The target is a DUF2007 domain-containing protein from Betaproteobacteria, and the sequence used here may be a single domain of it.

Target sequence: MRRVYVATTPLDAYLLRDQLAHAGIDAKVFNEFARGALGDIPCDAAQPQLWVDDEDEARAESVVRDFATRRATAGSRSCRHCGEENPESFELCWNCGAGL

The binder is a helical minibinder of 94 residues.

Starting sequence: SSPEELREMREISRELEEAEAMLEEARRMVRELRRRPSEKIRRELRRLLAELRRRLDSLLVRAADFPEVLRKVMVAYQYMEFIRKKFEEVVAAQ

A model of the two together, with the target as the first chain:
């Protein structure tokens, strides 16, 4: 197995695992975050890692690059009800709950 | 899905509903801070967001192999992180 990503947050790790799965790549999430989330170790001490089979490394690295690019270029939009800015990925306004 | 898996999925969903209620409270507290600075509310909101973080981290791990439930947990987590960012912006502006 090869490590293809070190995530900043557990959320990013599972988001990327999901994208890898859509590309047909099985990825494992390893971290002390799982132990910290269960009360064993402080969560801020470890970053989640994604590992894939050796055969999948090149394809996984391409997916990782695309993931990072989309995160870096993600846009926002204003809520028509309250005017607050929301990430384009949100379905409901973070502030007032109106549909976006 | 086995009976044990179904019980775990239902338990995760119930705990997620609790976290979503905490998210609503956090939203209300950010709006209150925007109207009027309050050190009491800042302290309470920091505590609430820290507890939300711990709950959602745990739920992510437990939901990892239940795709439909995991998706819902990830959405709640994204809202929590955005609310925390907005809280920090409000505090910095005051």
């Amino acid at each position: 197995m090869r490590r293809v990503y070190v995530a900043t947050t557990p959320l990013d790790a599972y988001l990327l695992r999901d994208q890898l799965a859509h590309a047909g790549i099985d990825a494992k999430v390893f971290n002390e975050f799982a132990r910290g989330a269960l009360g064993d170790i402080p969560c801020d001490a470890a970053q989640p890692q994604l590992w894939v089979d050796d055969e999948d490394e090149a394809r996984a690295e391409s997916v990782v690059r695309d993931f990072a690019t989309r995160r870096a270029t993600a846009g926002s939009r204003s809520c028509r009800h309250c005017g607050e800015e929301n990430p384009e990925s949100f379905e409901l306004c973070w502030n007032c709950g109106a549909g976006l | 899905s086995s009976p044990e898996e179904l019980r775990e999925m239902r338990e995760i969903s119930r705990e997620l509903e609790e976290a979503e209620a905490m998210l609503e409270e956090a939203r209300r507290m950010v709006r209150e801070l925007r109207r009027r600075p309050s050190e009491k509310i800042r302290r309470e909101l920091r505590r609430l967001l820290a507890e939300l973080r711990r709950r959602l981290d745990s739920l992510l791990v437990r939901a990892a192999d239940f795709p439909e439930v995991l998706r819902k947990v990830m959405v709640a987590y994204q809202y929590m992180e955005f609310i925390r960012k907005k809280f920090e912006e409000v505090v910095a502006a005051q």

The site has two main parts. A target helix presents P10, L11, Y14, L15 and R17 to binder helices 2 and 3. A strand carrying the target's E84 to P87, followed by a loop with F90, L92, W94 and N95, faces binder helices 1 and 3. All structures and binding effects described here are computed rather than measured. Each variant is made by editing the current lead, initially the starting design, and is compared with it.

Predicted affinity after Y79E+F82Y stands below that of the current lead. In binder helix 3, Y79 packs against the target's F90, L92 and W94 and hydrogen bonds to the L92 backbone, whereas glutamate only grazes F90. Y82 keeps the contacts of phenylalanine and adds packing on target N86 and a hydrogen bond to the target's E85 backbone. Losing the aromatic ring at 79 is the likelier cause, though neither edit is tested alone.

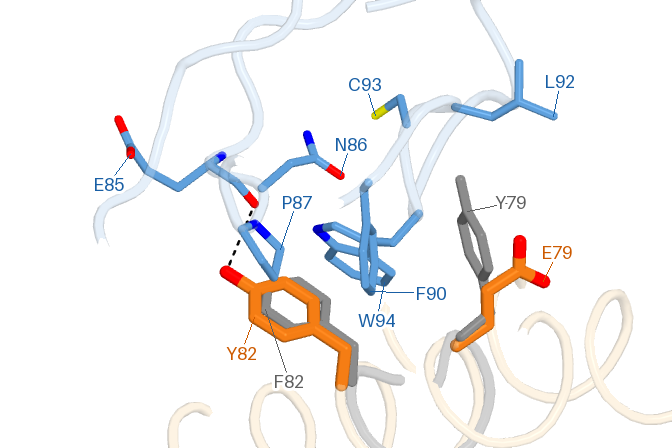
F82Y and Y79E beside target E85, F90, L92 and W94, with old side chains in gray, new ones in orange and target residues in blue. Only one of the repeated predictions is pictured each time, with dashes for its possible hydrogen bonds; the description keeps to bonds found in a majority of the models.

The R53Q+S58R+E68K combination is predicted to be about neutral for affinity. In helix 2, R58 reaches the target's A37 and L38, where serine has no lasting contact, while Q53 gives up a faint touch on target P10. Position 68 stays clear of the target with either charge. The added contact brings no evident benefit, and the lead is unchanged.

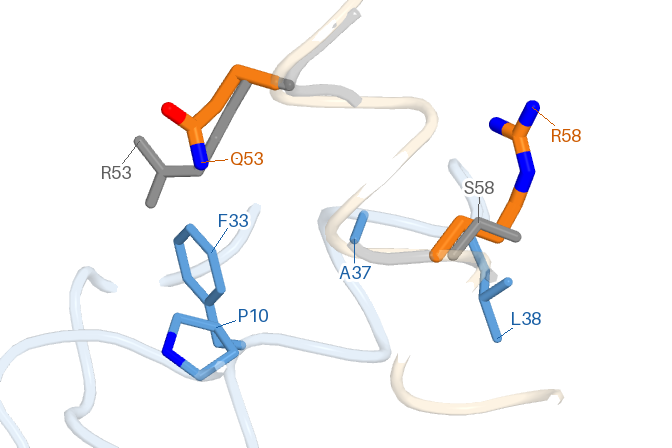
S58R and R53Q near target P10, F33, A37 and L38.

The D65E+F82I+I83K variant is expected to bind far more weakly than the current lead. It yields no reliable model of the complex, so only the old contacts can be read. Binder D65 and I83 lightly touch target R17 and W94, respectively, but F82 lies against target P87, F90 and W94. A branched isoleucine may fit these rings poorly, and lysine puts a charge beside them.

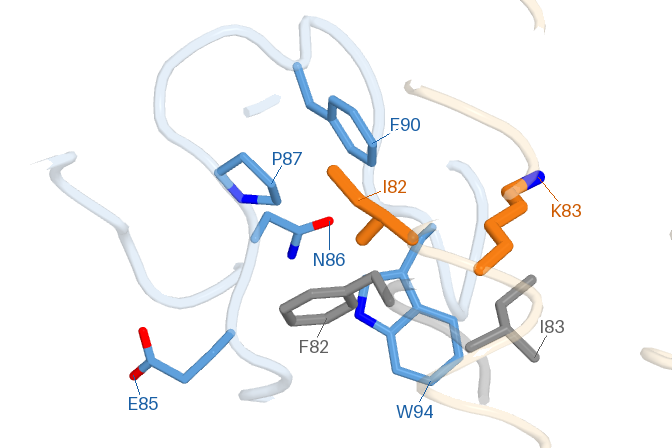
F82I and I83K beside target P87, F90 and W94.

The S58R+Q78A variant is predicted to be a better binder and becomes the current lead. R58 again meets target A37. In helix 3, glutamine 78 packs on target L11, while alanine just brushes L11 and F90. Removing a polar amide from between hydrophobic residues may let the surfaces settle together. The earlier neutral result with S58R points toward Q78A, but that variant has other edits too, so the credit remains uncertain.

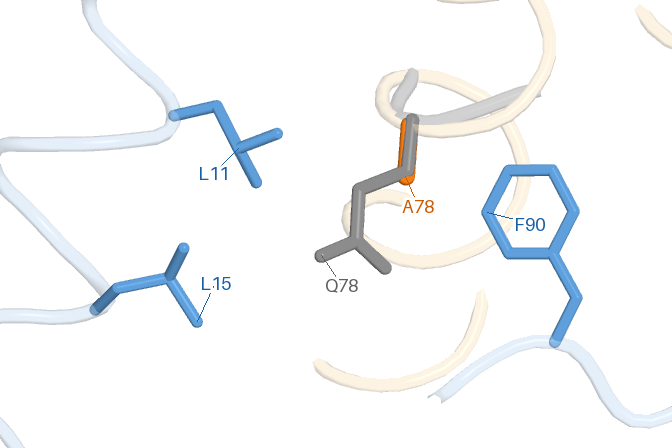
Q78A near target L11, L15 and F90.

For A64V+D65Y+Y77L, the prediction is a loss of binding. In the lead, binder A64 rests on target Y14 and hydrogen bonds through its backbone to target R17, while binder Y77 covers target P10 and L11. The variant docks differently: V64 skims the target's V4 and V6, Y65 lies on its R3, and L77 has no stable partner. Extra bulk at 64 or a lost ring at 77 could each undermine the original arrangement.

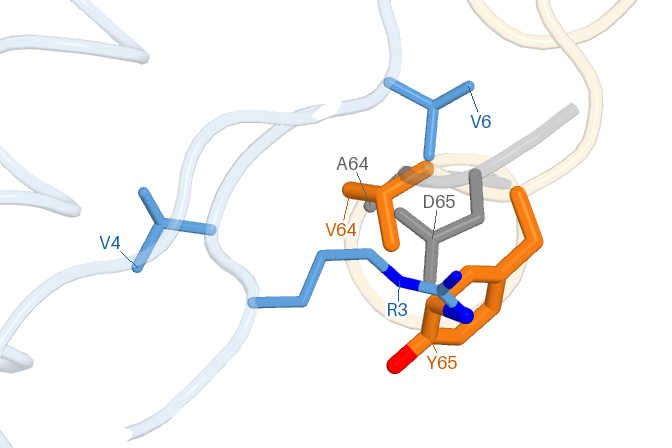
A64V and D65Y near target R3, V4 and V6, with the old binder laid onto the new pose.

In the model, R58W+Y77L makes the binder bind less well. Tryptophan 58 contacts target F33 in place of A37, and leucine 77 keeps target L11 but loses P10. Both variants containing Y77L fall behind, which suggests that the broad tyrosine ring spans this patch better, although other edits accompany it each time.

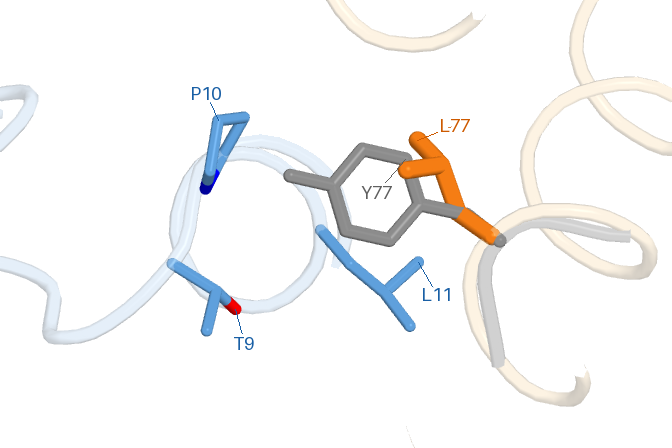
Y77L beside target T9, P10 and L11.

Predicted affinity after R34Y+E81F falls far below that of the current lead. No dependable pose emerges. R34, in binder helix 1, forms a salt bridge with target E84 and packs on W94, and neutral tyrosine cannot replace that charge pair. E81F also puts a large hydrophobic ring in helix 3, close to target T9. Either edit could be responsible.

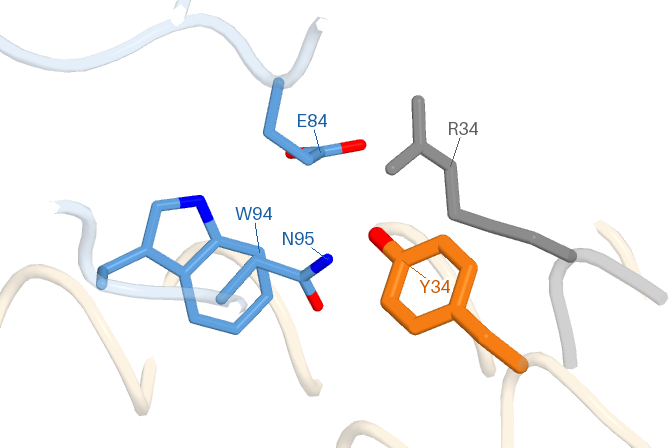
R34Y near target E84, W94 and N95.

The R58Q+D65Y+K86W combination is predicted to reduce affinity sharply. The complex again cannot be modelled with confidence. In the lead, binder R58 contacts target A37, and K86 lays its flexible chain against target W94. A rigid tryptophan may not fit there, and the variant also sheds positive charge near the target's acidic strand. The individual effects cannot be separated.

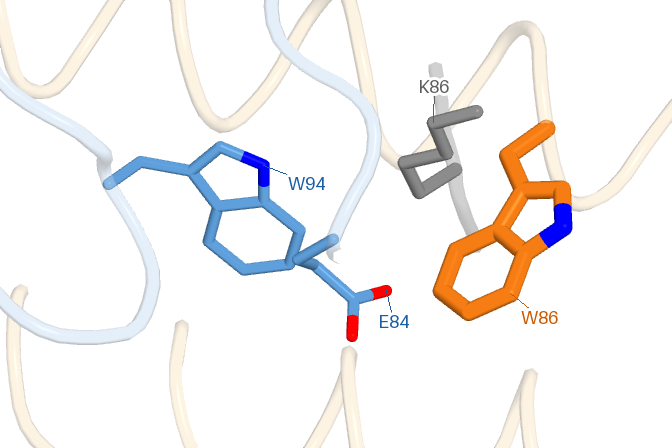
K86W beside target E84 and W94.

The L6E+V61A+F82H variant is expected to bind more strongly and takes over as the current lead. Binder position 6 lies away from the interface, and shortening V61 trades packing on target F33 for light contact with target Y14 and A34. Histidine 82 keeps a flat ring against target P87, F90 and W94 while adding a hydrogen bond to the E85 backbone. Binder I83 now packs on W94, and binder R31 loosens from target N95. The new bond is a plausible contributor, but Y82 makes it too in a weaker variant, so it does not guarantee a gain.

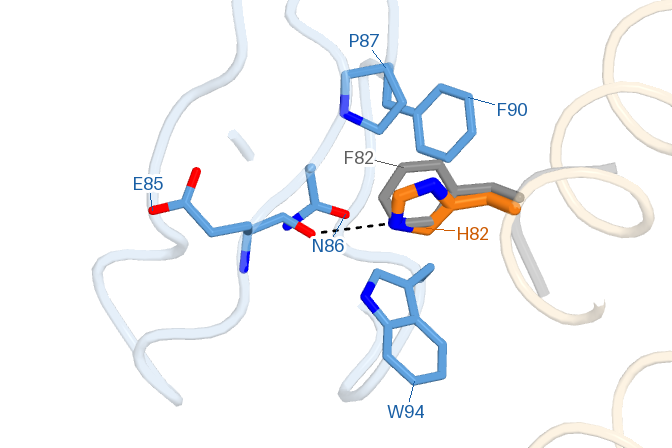
F82H beside target E85, P87, F90 and W94.

The L60F variant is predicted to be a much worse binder than the current lead. Leucine 60, in helix 2, sits against target P10 and Y14, and this single edit leaves no convincing pose. Both side chains are hydrophobic, so the likely problem is shape: the larger, stiffer ring may not fit the space that leucine fills.

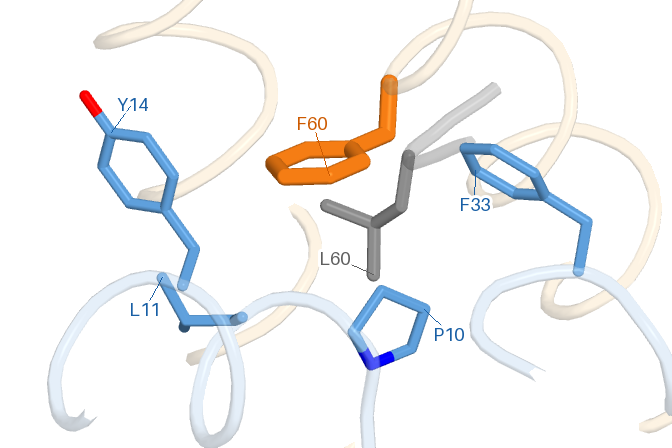
L60F near target P10, L11, Y14 and F33.

For R34Q+L60F+I83W, the prediction is a large loss of binding. There is no trustworthy pose. Glutamine removes the binder's salt bridge to target E84, and tryptophan 83 adds bulk beside target W94. Since L60F is enough to produce such a result, this variant says little about the other edits.

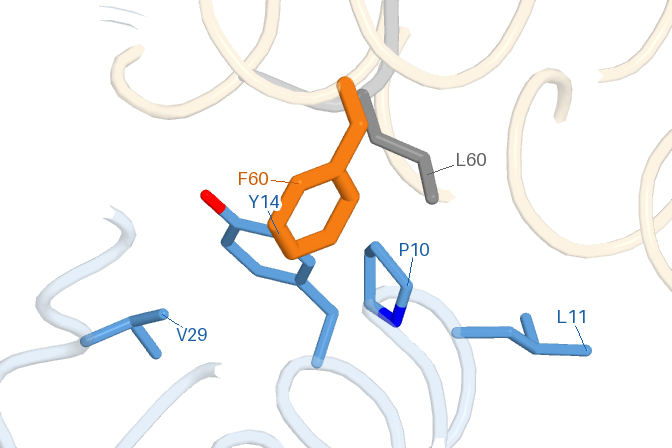
L60F near target P10, L11, Y14 and V29, with the variant laid onto the earlier design's pose.

In the model, L60R+A78D+Y79W makes the binder bind far less well. It too lacks a credible docking arrangement. Arginine 60 brings charge to the position facing target P10 and Y14, and aspartate 78 does the same beside target F90. Burying either would be costly. Tryptophan 79 also lacks the hydroxyl with which tyrosine presumably bonds to the target's L92 backbone.

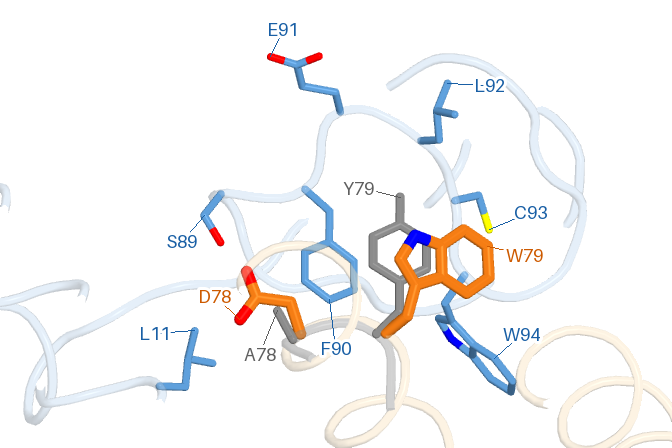
Y79W and A78D near target L11, F90, L92 and W94, with the variant laid onto the earlier design's pose.

Predicted affinity after E81A stands below that of the current lead. Binder E81 only grazes target T9, and alanine loses even that touch. So faint a contact does not readily explain the decline, but the isolated edit supports keeping glutamate.

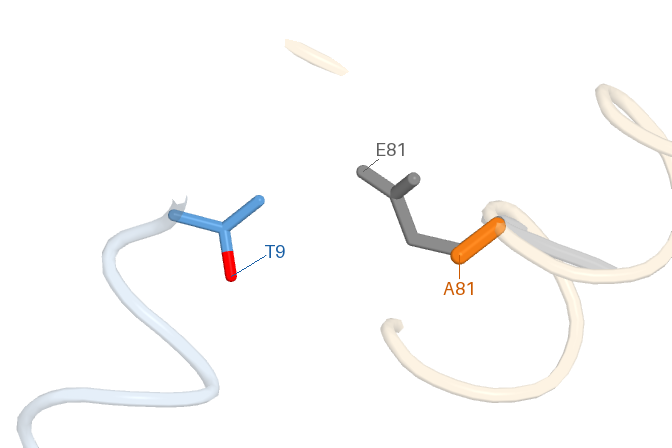
E81A near target T9.

The R31S+A78I pair is predicted to reduce affinity greatly. Binder position 31 only brushes target N95 with either residue. Isoleucine 78 packs on target L11 as well as F90, while neighboring binder Y79 moves its hydrogen bond from the target's L92 backbone to that of W94. The added bulk may push the loop out of its preferred position, which would fit the earlier gain with alanine, although R31S may also contribute.

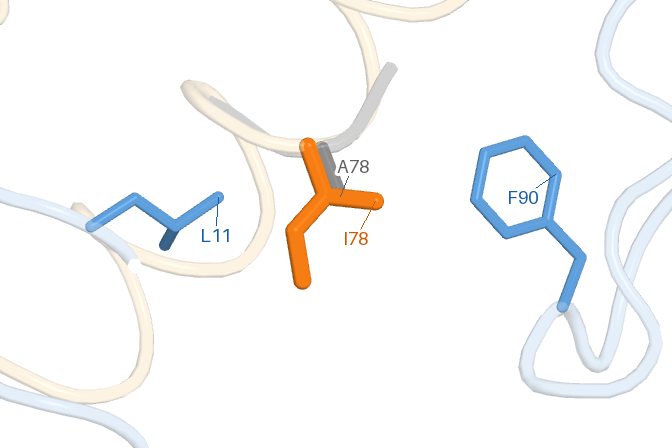
A78I beside target L11 and F90.

The D57S variant is expected to bind more strongly and becomes the current lead. Aspartate 57, in helix 2, makes only a glancing contact with target P10, whereas serine packs against target C43 and D44. This edit stands alone, so the gain belongs to it. A small neutral side chain probably lets the helix approach D44 without repulsion between like charges.

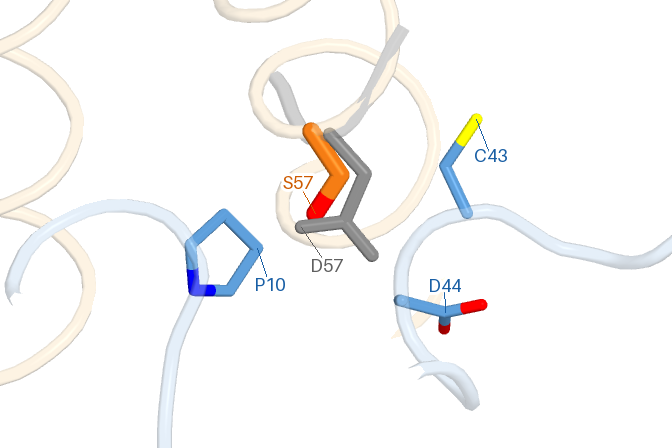
D57S near target P10, C43 and D44.

The R27L+H82I variant is predicted to be a far worse binder than the current lead. In helix 1, leucine 27 still touches target W94 but loses arginine's hydrogen bond to that backbone and its packing on N95. Isoleucine 82 retains the hydrophobic contacts but cannot bond to the target's E85 backbone. Elsewhere, binder Y79 loses its bond to target L92, binder I83 leaves W94, and binder K86 switches its salt bridge from target E85 to E84. Packing alone appears insufficient to hold this region.

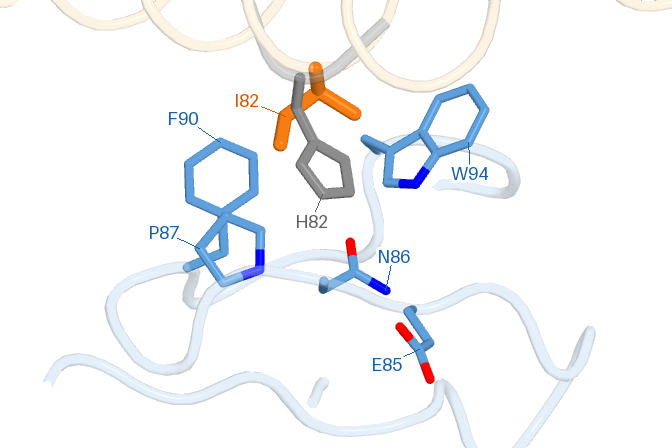
H82I beside target E85, P87, F90 and W94.

The best design overall carries L6E+D57S+S58R+V61A+Q78A+F82H. It is predicted to bind far better than the starting design, and its interface is modelled with confidence.

Final sequence: SSPEEEREMREISRELEEAEAMLEEARRMVRELRRRPSEKIRRELRRLLAELRRRLSRLLARAADFPEVLRKVMVAYAYMEHIRKKFEEVVAAQ

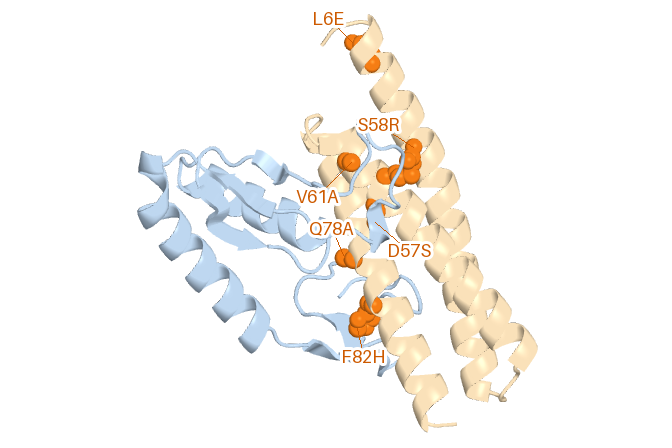
The whole final complex, with the target in pale blue, the binder in pale orange and the side chains that differ from the start as orange spheres.

Against the target helix bearing P10, L11 and Y14, the predictions favor closely fitting nonpolar and aromatic side chains: binder L60, a small A64, M74 and Y77. Binder position 78, beside target F90, fares best as alanine. Near target C43 and D44, a small uncharged serine is preferred to aspartate at binder position 57, with R58 alongside.

Against the target's strand and W94 loop, the predictions favor side chains that combine packing with polar bonds. Binder R27, Y79 and H82 bond to the target backbone at W94, L92 and E85, respectively, while binder I83 packs on W94. Binder R34 and K86 supply positive charges for target E84 and E85.

The clearest changes to avoid, because they are tested alone, are phenylalanine at binder position 60 and alanine at 81. Combined edits also argue, less firmly, against charge at 60, bulk or charge at 78, leucine at 77, isoleucine at 82, and replacing R27, R34 or Y79.